# Side-chain review of a minibinder for an HTH cro/C1-type domain-containing protein

The site on this HTH cro/C1-type domain-containing protein mixes hydrophobic side chains with serines, exposed backbone and charges of both signs. A binder has to cover the nonpolar surface while leaving the neighbouring polar groups either a partner or access to water.

Target sequence: MAINSLKKIRESLMMSKAELARKANVSTITISRIEEGLPCRMETKRKIILAMGFSLSDKNKIFGD

Starting minibinder, 80 residues: MRAFFLSLARSLRRLSKKAGKISERRLQRRINAFYEVFQQEKKAGLPDSELKEFLTTLARQMSERILRIGRGEEESEEEQ

A model of the two together, with the target as the first chain:
Amino acid sequence: MAINSLKKIRESLMMSKAELARKANVSTITISRIEEGLPCRMETKRKIILAMGFSLSDKNKIFGD
Amino acid sequence: MRAFFLSLARSLRRLSKKAGKISERRLQRRINAFYEVFQQEKKAGLPDSELKEFLTTLARQMSERILRIGRGEEESEEEQ
Repeated sequence: MAINSLKKIRESLMMSKAELARKANVSTITISRIEEGLPCRMETKRKIILAMGFSLSDKNKIFGD
Repeated sequence: MRAFFLSLARSLRRLSKKAGKISERRLQRRINAFYEVFQQEKKAGLPDSELKEFLTTLARQMSERILRIGRGEEESEEEQ
């Protein structure tokens, strides 16, 4: 089973949930839900990936798809 | 792979000391989170070459944040 690493990656980057939400153009609640393992749309994943400076090829490493 | 990770962590610590605006406690928390990412991806079975690439990318993003914070261009909004 793949592991969702979003929280630890965000924390290593010294980003608050509010900062990531702002950069990704999503709500802070959305970030919280995803970090707790709730499903999210691919469009939302794309925005988060790019906001952190990764490429879309890193999706599975970040979200554990 | 442990040695590769430790080399990246050492470089981040040196950079943080030069940048000068991140406390050792704050940096240690970020290194701990970075180590957890390494362990999670290794446990998930990521091949060594892909793991090295991903860790390098994350370390570069961390380095950019450290430098921006050191230059006063950005600050973490949550310090607790």

The binder's second helix runs along target Ser5, Lys8, Glu11 and Ser12, while its third meets target Ile9, Leu13, Met14 and Phe54. All structures and outcomes are computed rather than measured, with each change in binding reflecting how a prediction rates that variant's interface. Each variant is made from the incumbent, the best design so far, and compared with it.

1. In the A33D+M62L variant, predicted recognition of the target is far poorer than in the incumbent. Binder Ala33, in helix 2, originally rests against target Glu11 and Ser12, and binder Met62 reaches the same serine from helix 3. The variant has no reliably modelled pose. An aspartate beside Glu11 could be repelled, and a branched leucine may fit worse than methionine, but the two effects cannot be separated.

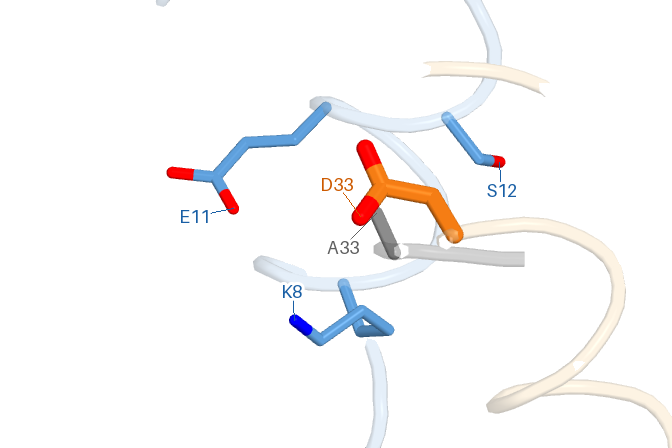
A33D beside target Lys8, Glu11 and Ser12, with the old side chain in gray, the new one in orange and target residues in blue. Each close-up shows one of several predicted models, with close polar atoms joined by dashes; the description keeps to bonds found in a majority of the models.

2. The F34V+E78T variant is one to drop, as it is predicted to bind far worse. In the incumbent, Phe34 of helix 2 only grazes target Ser12, and loop residue Glu78 lies against target Ser16. The edited binder cannot be placed with confidence. Such modest contacts do not explain so large a loss.

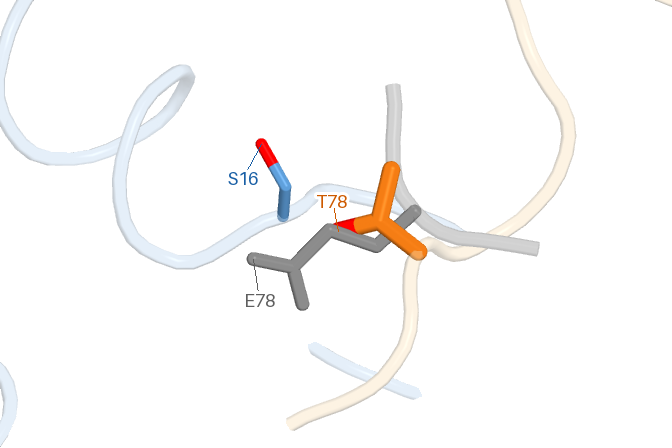
E78T with target Ser16.

3. E77S: no appreciable change in predicted binding. The binder's loop gives up the salt bridge from Glu77 to target Arg22, and serine finds no lasting partner. The bridge from binder Glu74 to target Lys23 also goes. These ion pairs seem to add little, perhaps because water competes for them, and the incumbent stays.

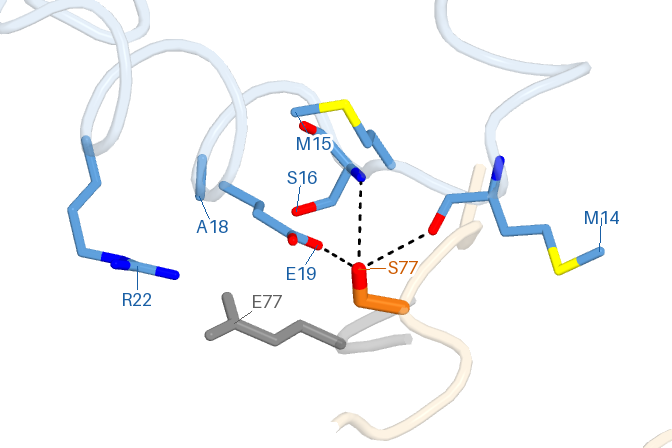
E77S with nearby target residues, including Ser16, Glu19 and Arg22.

4. Bearing the E78S edit, the binder is expected to bind with about the same strength, and the edit is not kept. Its contact with target Ser16 disappears, along with the salt bridge from binder Glu77 to target Arg22. This tolerance points toward F34V as the trouble in variant 2, although serine is not an exact stand-in for threonine.

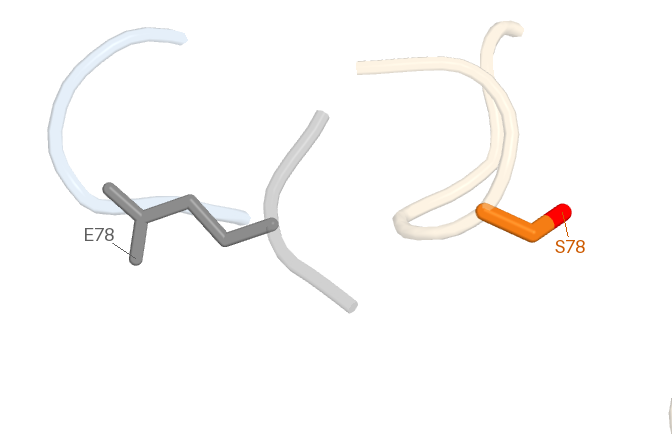
E78S, with the old binder laid onto the new pose and no target residue near enough to draw.

5. The L27F+E36N variant is set against the incumbent, and its modelled binding is inferior. Both edits lie in helix 2, where neither leucine nor phenylalanine at position 27 keeps contact with the target. Binder Asn36 still lies against target Lys8 but lacks the glutamate's salt bridge. Binder Gln40 gains a hydrogen bond to that lysine, while binder Ile66 leaves target Met14. The lost charge pairing is a plausible cause, though an indirect effect of L27F is also possible.

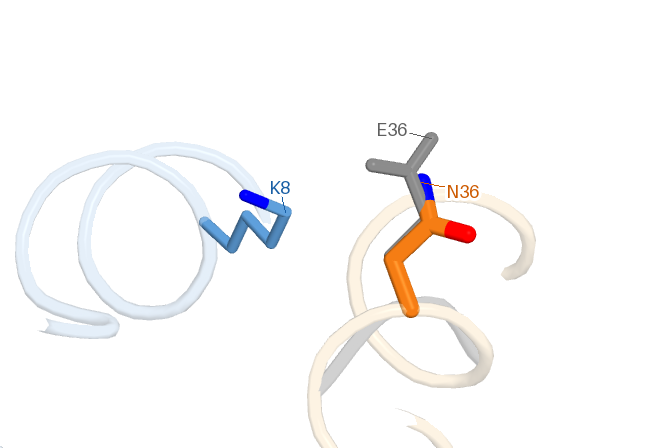
E36N with target Lys8.

6. In the F34S variant, computed recognition is far poorer. Where the ring only brushed target Ser12, binder Ser34 makes a backbone hydrogen bond to it. Nearby, binder Val37 gains contact with target Ser5, but binder Ala33 loses target Glu11 and Ser12, and binder Glu41 loses its hydrogen bond to Ser5. The spread of these changes suggests that the phenylalanine supports the binder's own packing and holds helix 2 in position.

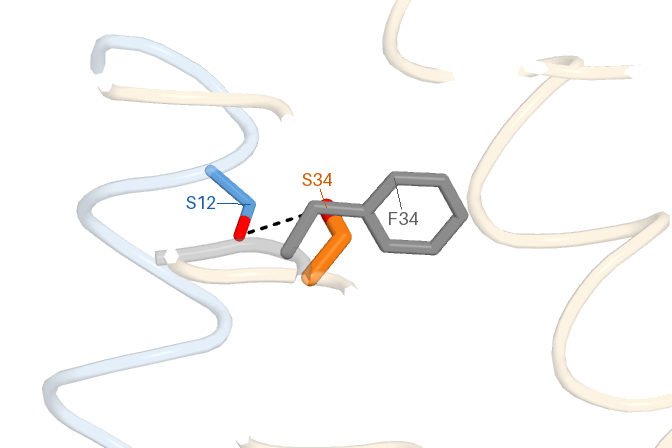
F34S with target Ser12.

7. The V37F variant is a reject, with far weaker predicted binding. Binder Val37 sits in helix 2 against target Lys8 and Ile9, and with phenylalanine there, no dependable pose emerges. The likely reason is that a space suited to valine cannot take an aromatic ring, however hydrophobic both are.

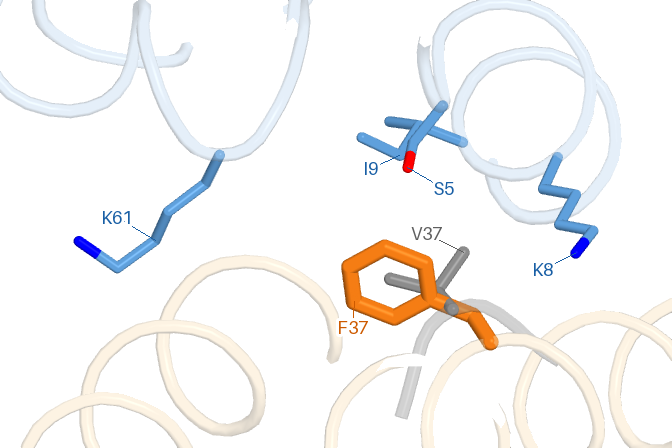
V37F among target Ser5, Lys8, Ile9 and Lys61.

8. E41Q+Q61L: a far better binder by prediction, and the new incumbent. In helix 2, Gln41 keeps the glutamate's hydrogen bond to target Ser5 and its contact with target Lys61, and adds a hydrogen bond to that lysine's backbone. An amide can donate to a carbonyl, which a carboxylate cannot. In helix 3, Leu61 keeps the contact with target Gly53 and also reaches target Phe54, plausibly extending the nonpolar interface. Binder Gln40 and Lys43 gain contacts with target Ser5 and Ile3, respectively. Both edits are carried forward, and their separate contributions are unknown.

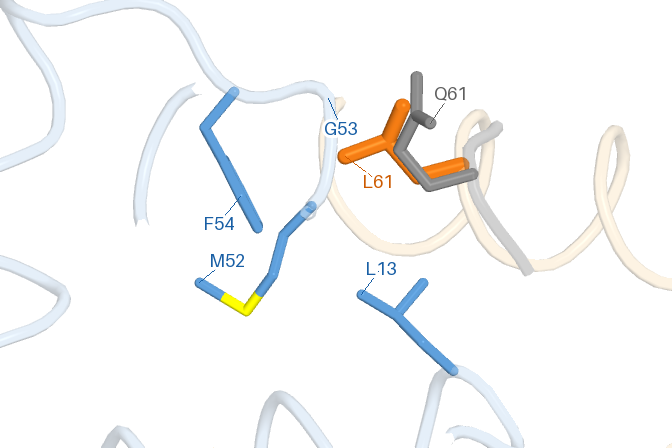
Q61L with target Leu13, Met52, Gly53 and Phe54.

9. Bearing the Q40Y edit, the binder is predicted to bind less strongly. Gln40, in helix 2, touches target Ile3 and Ser5 and hydrogen-bonds to the serine. Tyrosine instead lies against target Ile3 and Asn4 and bonds to the Ile3 backbone, while binder Lys43 loses its contact with Ile3. The new interactions apparently do not repay those given up.

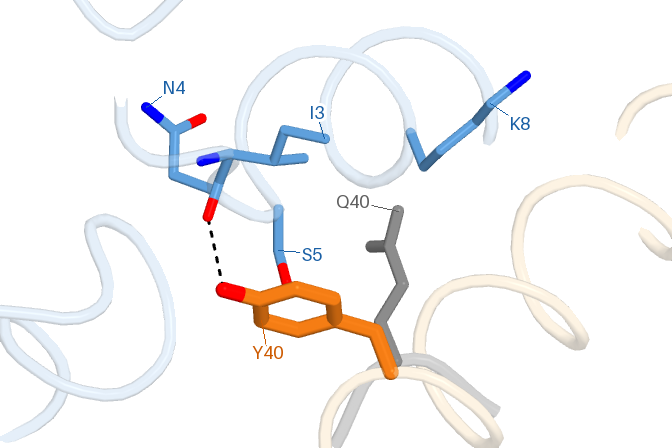
Q40Y with target Ile3, Asn4, Ser5 and Lys8.

10. The R30A variant is set against the incumbent, and its computed binding is superior, so the edit is carried forward. Alanine at this helix 2 position gives up the arginine's hydrogen bond to the backbone of target Glu11 but still touches target Ser12 and Met14. Binder Ala33 now reaches target Lys8, and binder Ile69 reaches Met14. Removing a long, charged side chain may let both helices settle more snugly, outweighing the lost bond.

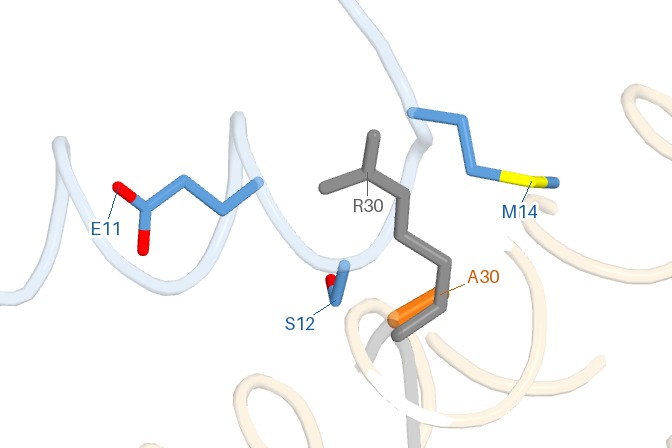
R30A with target Glu11, Ser12 and Met14.

11. In the A33K+V37Q variant, predicted recognition is far poorer than in the incumbent. Binder Lys33 forms a salt bridge with target Glu11, and binder Gln37 a hydrogen bond with target Ser5, yet both positions lose contact with target Lys8. In helix 3, Leu58 also shifts from target Ile9 to Ser12. Larger polar side chains probably disturb a close fit even when they find partners, though neither edit is tested alone.

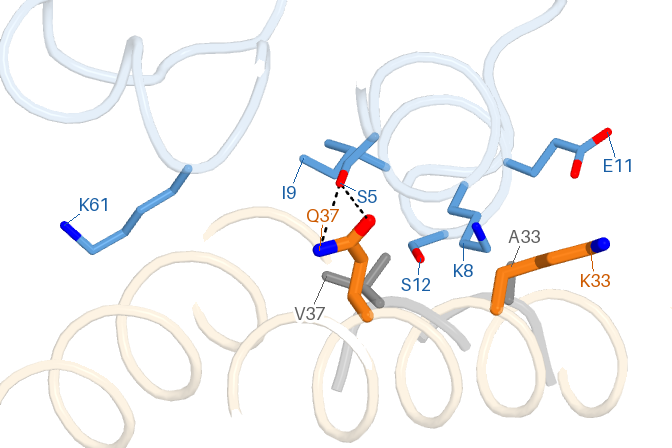
A33K+V37Q with target Ser5, Lys8, Ile9, Glu11, Ser12 and Lys61.

12. The R65E variant brings no real gain or loss in modelled binding. Arg65, in helix 3, hydrogen-bonds to the backbone of target Leu13 and Met14 and pairs with target Glu19, while lying near the like charge of target Lys23. Glutamate simply touches Leu13 and sits near the like charge of Glu19. Binder Glu74 also loses both its bridge to Lys23 and its unfavorable approach to Glu19. The contacts do not readily explain why the reversal costs so little, and the incumbent keeps its arginine.

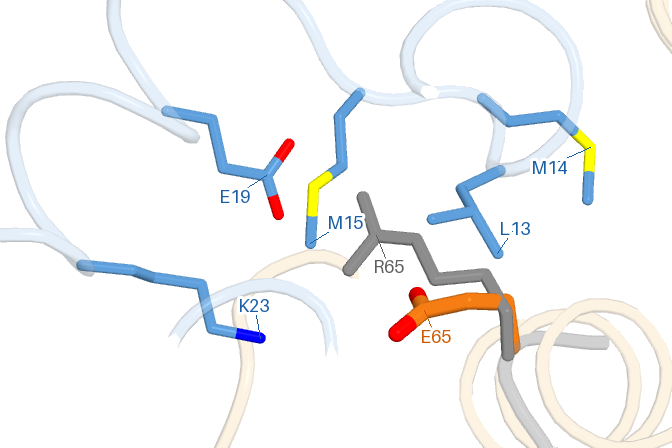
R65E with target Leu13, Met14, Met15, Glu19 and Lys23.

13. I66R+E74A: a far worse binder, as modelled. In the incumbent, Ile66 of helix 3 has only slight contact with target Met14, and loop residue Glu74 pairs with target Lys23. The variant's pose is too uncertain to interpret. Because that salt bridge vanishes harmlessly in variants 3 and 12, suspicion falls on arginine disrupting nonpolar packing at position 66, but this remains an inference.

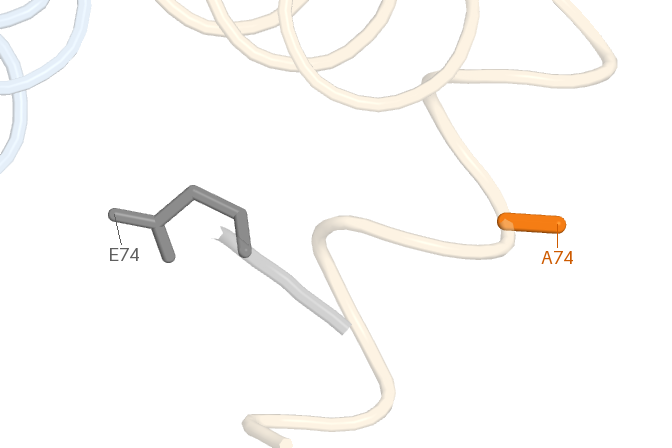
E74A, with the old binder laid onto the new pose and no target residue near enough to draw.

14. Bearing the M62R edit, the binder is expected to bind far less strongly. Met62 of helix 3 lies against target Ser12, and the arginine variant has no convincing docked arrangement. Burying a charge there may be costly. Leucine at this position is also part of a large loss in variant 1, so methionine's shape could matter as well as its neutrality.

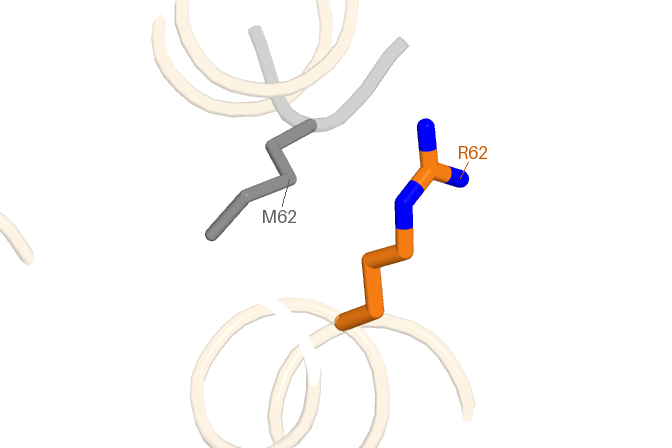
M62R, with the old binder superposed on the new pose and no target residue within drawing range.

15. The F54K variant is set against the incumbent, and its predicted binding is far inferior. The binder's Phe54, in helix 3, contacts target Ile9, Asp58, Lys61 and the target's own Phe54. Lysine retains only Lys61 of these, while hydrogen-bonding to the backbone of target Asn60 and Lys61. Binder Gln41 also loses its hold on Lys61. The new polar bonds appear to be a poor exchange for a ring that covers hydrophobic surface.

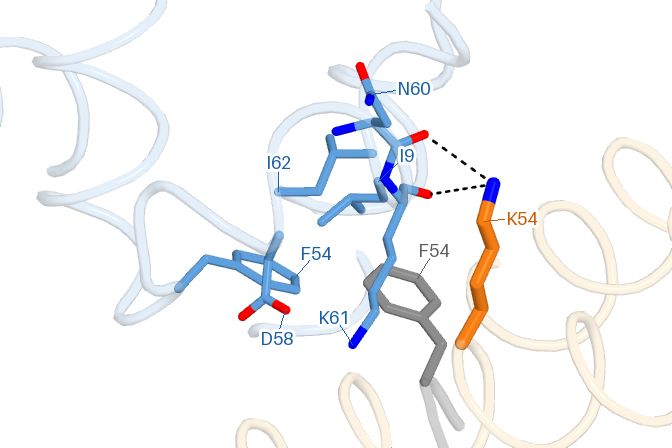
F54K with target Ile9, Phe54, Asp58, Asn60, Lys61 and Ile62.

16. In the F34Q variant, computed recognition is far poorer. Binder Phe34 has only marginal contact with target Ser12, yet with glutamine there the complex cannot be modelled reliably. Serine and glutamine each fail alone, and valine fails in a pair, all consistent with a large hydrophobic side chain bracing the binder at this position.

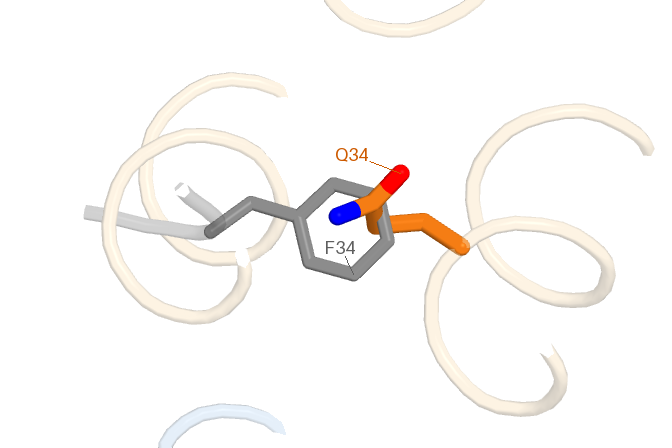
F34Q, with the old binder superposed on the new pose and no target residue within drawing range.

The best design overall is variant 10, which carries R30A+E41Q+Q61L. Its interface is modelled with confidence, and it is predicted to bind far better than the starting design.

Final sequence: MRAFFLSLARSLRRLSKKAGKISERRLQRAINAFYEVFQQQKKAGLPDSELKEFLTTLARLMSERILRIGRGEEESEEEQ

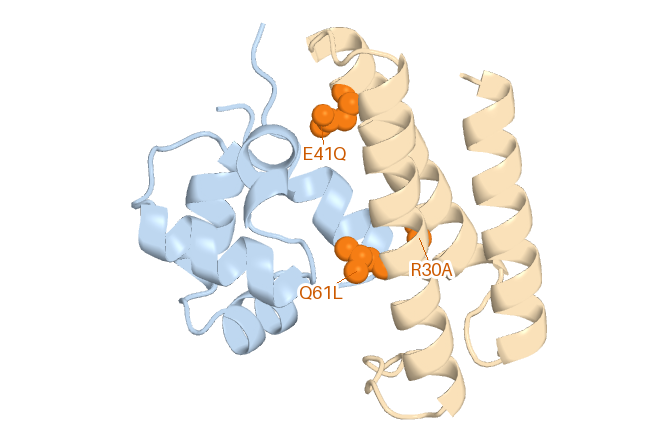
The whole final complex, with the target in pale blue, the binder in pale orange and the side chains changed by R30A+E41Q+Q61L as orange spheres.

The predictions favor a nonpolar face on helix 3, with binder Phe54, Leu58 and Leu61 covering target Ile9, Leu13, Gly53 and Phe54, and binder Met62 against target Ser12. On helix 2 they favor small side chains, Ala30, Ala33 and Val37, along the target stretch from Lys8 to Met14. Glutamines at binder positions 40 and 41 suit target Ser5, and the latter also reaches the backbone of target Lys61, although its benefit is seen only together with Q61L.

They also favor keeping binder Phe34 despite its slight target contact and, on weaker evidence from paired edits, Glu36 and Ile66. The changes to avoid are added bulk at binder positions 33, 37 and 40, positive charge at 54 or 62, and polar replacements at 34. The charged contacts of binder Arg65 and the acidic tail appear largely dispensable, and across these variants close packing is a better guide to predicted binding than an added hydrogen bond or salt bridge.